# Tuning a minibinder against bacterial ubiquinol-cytochrome c reductase

The target is a bacterial ubiquinol-cytochrome c reductase, possibly just one domain of it.

Target sequence: MRHWLVKTEPDAFSLDDLRRESPALWDGVRNYQARNFLREMQLGDVVLIQHSSCKVTAVVGLAVVSELALPDPTASDPEHKGFDPRQVADIDADKPPRWVAPRLSYLRPLRTTLPIARLKARPELADSHLVRRARLSVMPLSESEAACIASLAGDTLLP

Starting minibinder: NERRERELRFLERIYRLLEEYPSNPAAYEDILEEAEEYRREMRRRGLRISLEARAIIYQLPDFPDDEEQYRDLMREIRRLIRRLRREL

Modelled complex:
Amino acid sequence: MRHWLVKTEPDAFSLDDLRRESPALWDGVRNYQARNFLREMQLGDVVLIQHSSCKVTAVVGLAVVSELALPDPTASDPEHKGFDPRQVADIDADKPPRWVAPRLSYLRPLRTTLPIARLKARPELADSHLVRRARLSVMPLSESEAACIASLAGDTLLP
Amino acid sequence: NERRERELRFLERIYRLLEEYPSNPAAYEDILEEAEEYRREMRRRGLRISLEARAIIYQLPDFPDDEEQYRDLMREIRRLIRRLRREL
């Protein structure tokens, strides 16, 4: 079991939305490194949910990976803002899909909501993607990074 | 064709900024601003943005230090510029 962190804008898709729609397709990712991380996710991996681009940017809750990444349907839909004609062309040519989406199932809120500023202040997290990669929306957490977050939140980060 | 002329100008501006970006990270904010101004101008004129240009624009806020994505975006933009120049 690995730990991951994903970012979402709560005005677009909040933790509460995830709870109501669980299991939810984690679609719309259009960054190659974030997409590569989605491909690495395994069933039962724990995912920390961060609210971003909002008043208080914080880790707010937990989900689990309940379906491995499949072709992202929003990339194949011409009516969707995230349509990519290359996705349709690649699928028609029997090539691997350029964009993928797993399903995440709601687990629970974090026992203590953690503002990102508190996490960025921790030396244990200084080399993490969380601190170093501000524009990355999907990232792994090392065991030591997950342990640091668990301690700060008073949460086991377990299903 | 006004739509195609505007698309060509936009893609040429974005291409120059993307060429600058590796040595000038501040160009990233200029790239985002160019894309937003292009959206606003096309809306004001009642013109639709092509599906290819929309796919490029949608990737820009998530544009990373990823060298593969950078090269893929540059290649796609060049392809579209060449096609538009032939059509115009």

All structures and binding outcomes here are predictions from computed models of the target and binder together, not measurements.

## 1. D72E

Binder Asp72, in helix 4, hydrogen-bonds to and rests against target Tyr32 while forming a salt bridge with Arg98. Lengthening it to glutamate is strongly disfavored by the calculation, and no reliable binding mode emerges. The charge is unchanged, so the extra methylene probably pushes the carboxylate out of register with its partners.

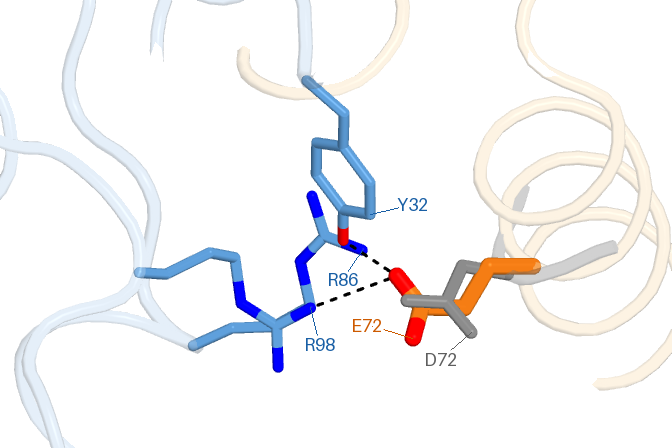
D72E beside target Tyr32, Arg86 and Arg98, with the old side chain gray, the new one orange and target residues blue. Only one of the repeated predictions is pictured each time, with dashes for its possible hydrogen bonds; the discussion ignores those that don't recur across predictions.

## 2. E36D

Glu36, in the binder's second helix, has no lasting contact with the target. With aspartate there, predicted affinity is essentially unchanged. Asp36 makes no steady contact either, which likely explains the indifference despite a few shifts elsewhere. The starting sequence remains the working design.

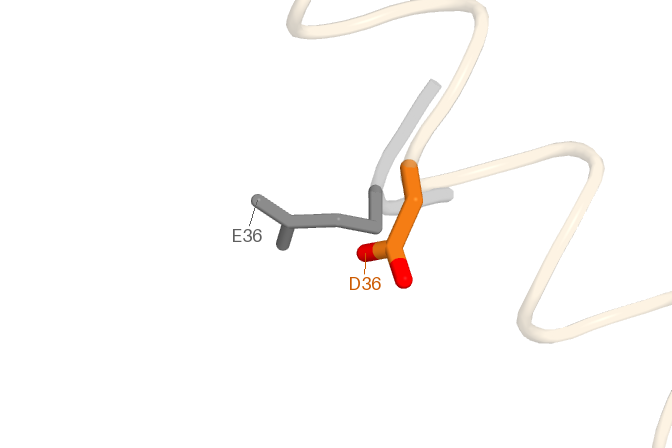
E36D, with no target residue near enough to be drawn.

## 3. D66N

Binder Asp66 lies in the loop between helices 3 and 4, just grazing target Tyr32 and Gln33. The asparagine candidate ranks higher and becomes the working design.

Asn66 settles against Tyr32, plausibly because a neutral amide is easier to shield from water than a carboxylate. Binder Gln59 also gains hydrogen bonds to target Asp84 and Arg86, although it leaves Trp99, and binder Tyr28 and Glu29 lose touch with target Arg135.

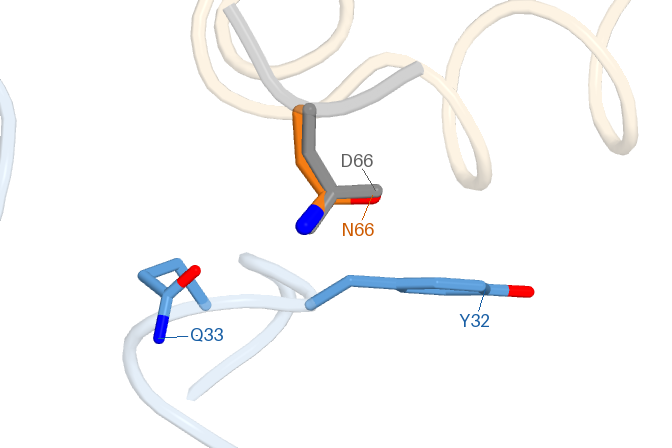
D66N next to target Tyr32 and Gln33.

## 4. Q69F

From helix 4, binder Gln69 hydrogen-bonds to the backbone of target Arg30 and Tyr32 and lies against Asn31 and Tyr32. Phenylalanine is predicted to weaken binding severely, leaving the binder's placement uncertain. A bulky ring with no polar atoms cannot replace those hydrogen bonds and may not fit the space.

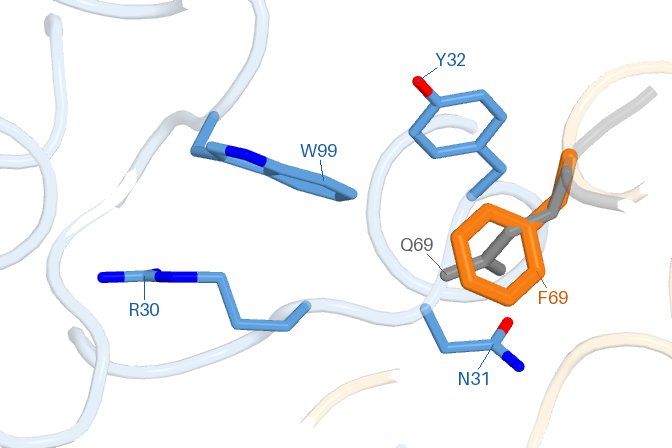
Q69F among target Arg30, Asn31, Tyr32 and Trp99.

## 5. D72N

This mutation keeps the size of binder Asp72, the partner of target Tyr32 and Arg98, but removes its charge. Predicted affinity falls sharply, and the model finds no convincing complex. Asparagine cannot form the salt bridge. Together with the glutamate result, this suggests the site needs both a negative charge and a short reach.

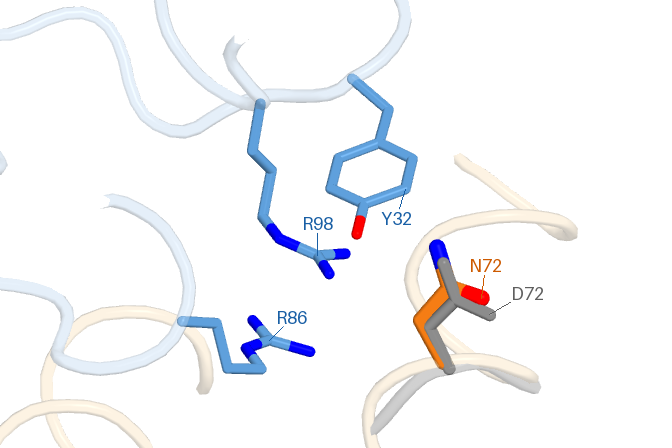
D72N laid onto the earlier design's pose, near target Tyr32, Arg86 and Arg98.

## 6. Q59E

Binder Gln59, in helix 3, hydrogen-bonds to target Asp84 and Arg86. The glutamate candidate ranks far lower, with no dependable docking arrangement. An amide can donate to the aspartate while accepting from the arginine. A carboxylate might suit Arg86, but it gives up the donor and probably repels Asp84.

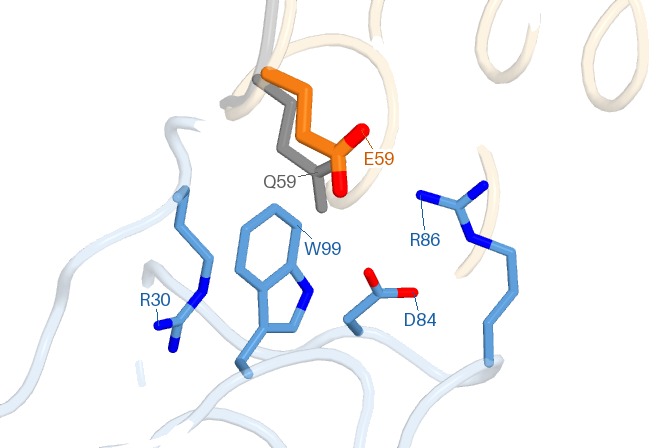
Q59E superimposed on the earlier pose, with target Arg30, Asp84, Arg86 and Trp99.

## 7. D62H

At the end of helix 3, binder Asp62 touches and hydrogen-bonds to target Asn31. Histidine is favored by the calculation and joins D66N in the working design.

His62 keeps both interactions and also reaches target Arg30, while binder Asp72 adds a salt bridge to Arg86. The ring likely helps by covering more of the target's loop while remaining polar.

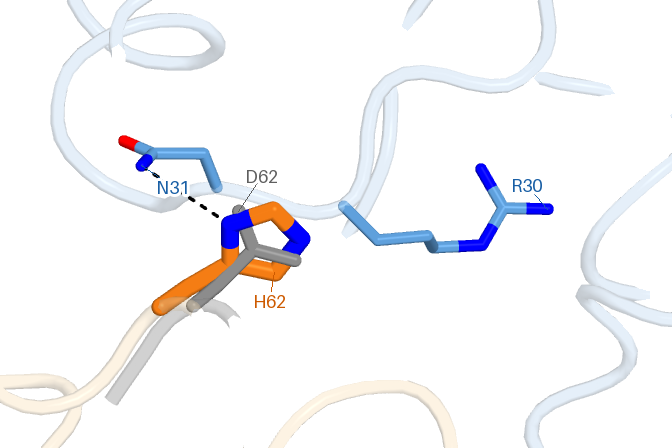
D62H against target Arg30 and Asn31.

## 8. Y58E+D65Y+E68R

Binder Tyr58, in helix 3, lies across target Arg30, Lys81 and Gly82. Asp65, in the following loop, hydrogen-bonds to target Asn31 and forms a salt bridge with Arg135. Glu68, in helix 4, leans on target Tyr32.

The combination is heavily disfavored by the calculation and yields no trustworthy complex. Losing an aromatic surface, removing a salt bridge and adding positive charge near an arginine-rich face could each hurt, but their shares cannot be separated.

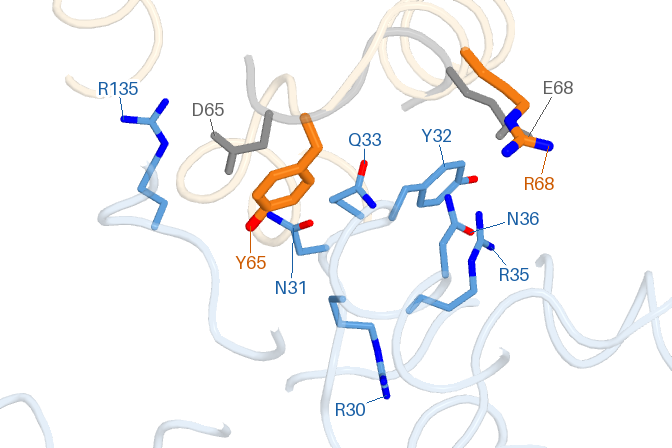
D65Y and E68R laid onto the earlier pose, near target Arg30, Asn31, Tyr32, Arg35 and Arg135.

## 9. L47E+R48P+H62D

Binder Leu47 and Arg48 sit in the loop before helix 3 and make no steady target contact. His62 touches target Arg30 and Asn31, hydrogen-bonding to the latter. Predicted affinity falls with these three mutations.

The new loop residues also stay clear of the target, while Asp62 holds Asn31 but loses Arg30. Undoing D62H is the likeliest cause given candidate 7, though the loop mutations could affect the binder's own shape.

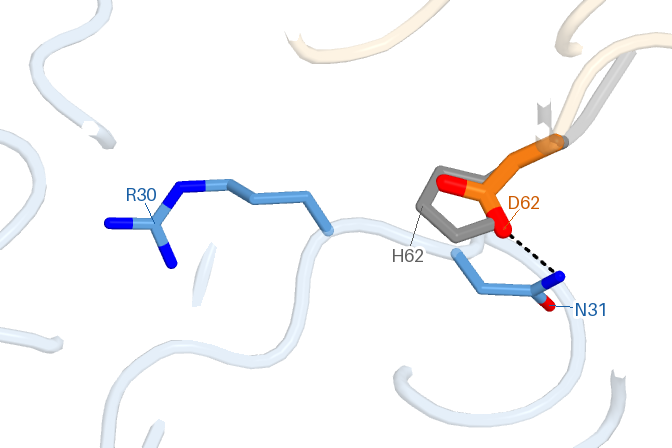
H62D beside target Arg30 and Asn31.

## 10. L51K+A55F+E76K

In the binder's third helix, Leu51 rests on target Phe83, and Ala55 skims Phe83, Asp84 and Pro85. Glu76, in helix 4, contacts target Arg86. This candidate ranks much lower, and its position on the target is unresolved.

Lys51 may be a poor partner for a hydrophobic patch, Phe55 may crowd the target's loop, and Lys76 may repel Arg86. None is tested alone.

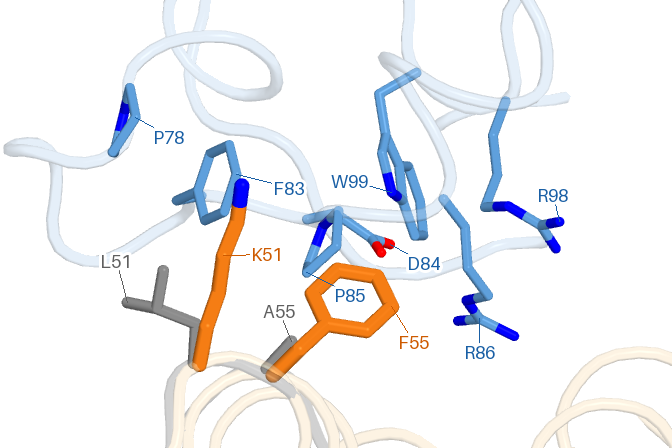
L51K and A55F overlaid on the earlier pose, near target Pro78, Phe83, Asp84 and Pro85.

## 11. E5R+L51Y+E76W

Binder Glu5, in helix 1, has no steady target contact, while Leu51 meets target Phe83 and Glu76 meets Arg86. Together the mutations are predicted to strengthen binding, and all three enter the working design.

Tyr51 now spans target Pro78 and Phe83, Trp76 lies against Arg86, and Arg5 stays out of contact. Aromatic rings pair well with proline and arginine, which may explain the gain, though no single mutation can be credited. Elsewhere, binder Tyr28 regains target Arg135, and binder Glu68 forms a salt bridge with Arg35. Binder Asn66 leaves target Tyr32 and hydrogen-bonds to Asn31, as His62 and Asp65 stop doing so.

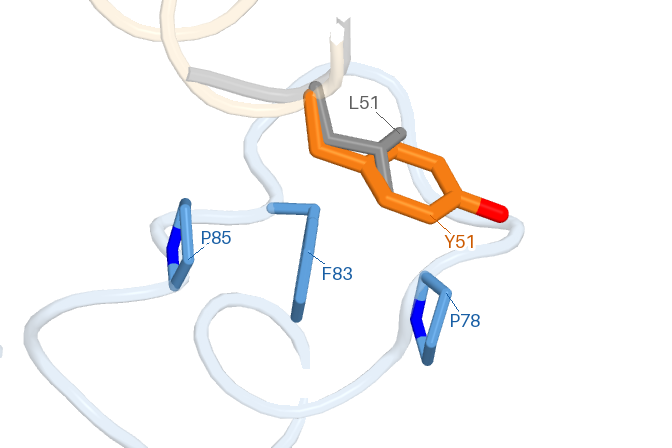
L51Y with target Pro78, Phe83 and Pro85.

## 12. Q59M+D65E+Q69E

Binder Gln59 bridges target Asp84 and Arg86, Asp65 pairs with target Arg135, and Gln69 grips the backbone of target Arg30 and Tyr32. Changing all three makes predicted affinity fall steeply, with no well-defined complex. Both glutamines lose their hydrogen-bond donors and the acid at 65 grows longer, so several causes are possible.

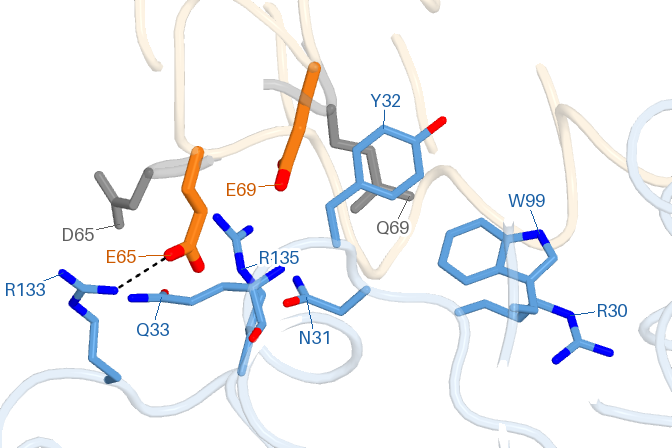
Q69E and D65E near target Arg30, Asn31, Tyr32 and Arg135.

## 13. H62L

Binder His62 now sits against target Arg30 and Asn31 without a hydrogen bond. Leucine ranks lower. It keeps the Arg30 contact but misses Asn31, and binder Gln69 also slips off Asn31. Since aspartate reaches only Asn31, covering both target residues seems to be what matters.

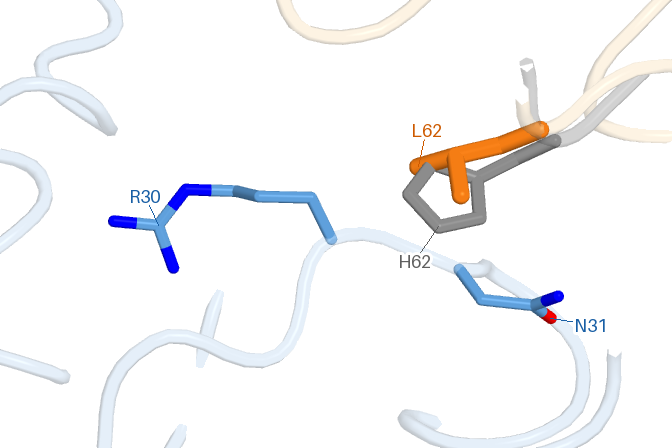
H62L facing target Arg30 and Asn31.

## 14. Q69E

Here binder Gln69, which contacts target Asn31 and bonds to the Arg30 and Tyr32 backbone, is changed alone. Glutamate is predicted to weaken binding greatly.

Glu69 stays on Tyr32 but loses the Arg30 hydrogen bond and the Asn31 contact. Binder Glu68 also loses its links to target Arg35 and Asn36. The likely problem is that a carboxylate cannot donate to a backbone carbonyl, and neither can the phenylalanine tried earlier. This mutation could account for much of the drop in candidate 12.

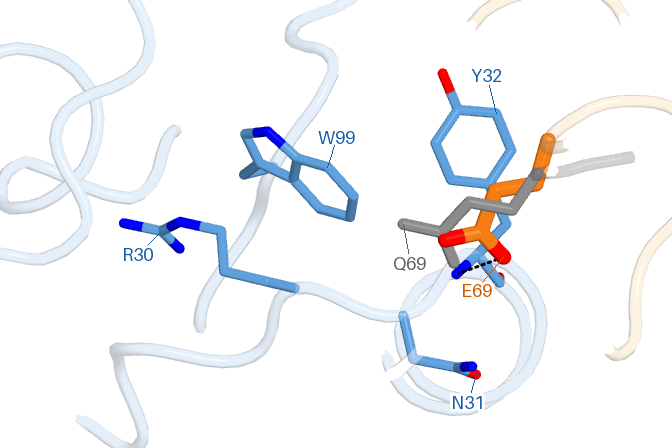
Q69E among target Arg30, Asn31, Tyr32 and Trp99.

## 15. H62Y

Tyrosine replaces binder His62, the ring lying over target Arg30 and Asn31. The candidate ranks about level with the working design, which keeps histidine. Tyr62 covers the same pair, supporting the idea that a flat, polar aromatic side chain matters more than histidine specifically.

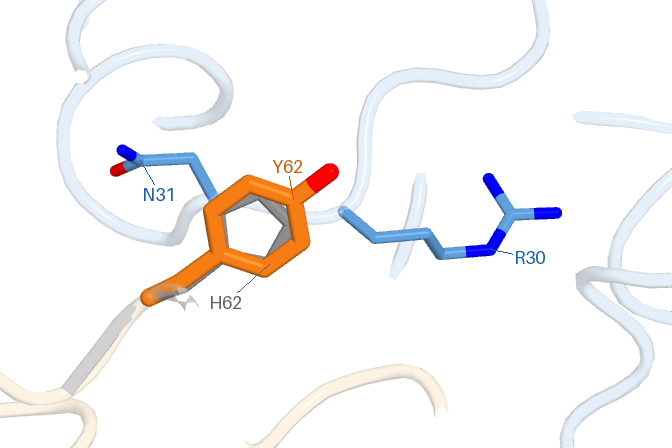
H62Y alongside target Arg30 and Asn31.

## The resulting design and what the target wants

The best design is candidate 11, carrying E5R+L51Y+D62H+D66N+E76W. It ranks far higher than the start, and its interface is modeled with confidence.

Final sequence: NERRRRELRFLERIYRLLEEYPSNPAAYEDILEEAEEYRREMRRRGLRISYEARAIIYQLPHFPDNEEQYRDLMRWIRRLIRRLRREL

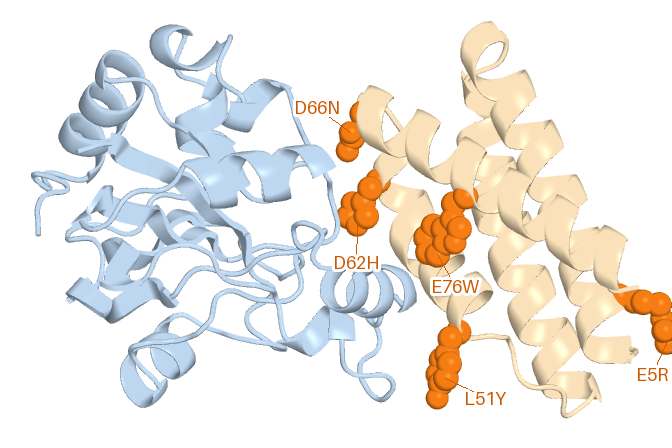
The final complex, with the target pale blue, the binder pale orange and side chains that differ from the start as orange spheres.

The predictions favor a precise polar core on binder helices 3 and 4. Keep Gln69 for the backbone of target Arg30 and Tyr32, and Gln59 for target Asp84 and Arg86. Position 72 needs aspartate's charge and short reach to engage target Tyr32, Arg86 and Arg98.

Around that core, the calculation prefers histidine or tyrosine at binder position 62, over target Arg30 and Asn31, and asparagine over aspartate at 66. Tyr51 on target Pro78 and Phe83 and Trp76 on Arg86 are favored as part of a group. Binder Tyr58 on target Arg30, Lys81 and Gly82, Asp65 paired with Arg135, and Glu68 paired with Arg35 also look worth keeping, though they are changed only in combinations.

The predictions argue against acids at 59 or 69, a bulky nonpolar ring at 69, leucine or aspartate at 62, and even conservative swaps at 72. More tentatively, they discourage new positive charges facing the target's arginines and extra bulk at binder position 55.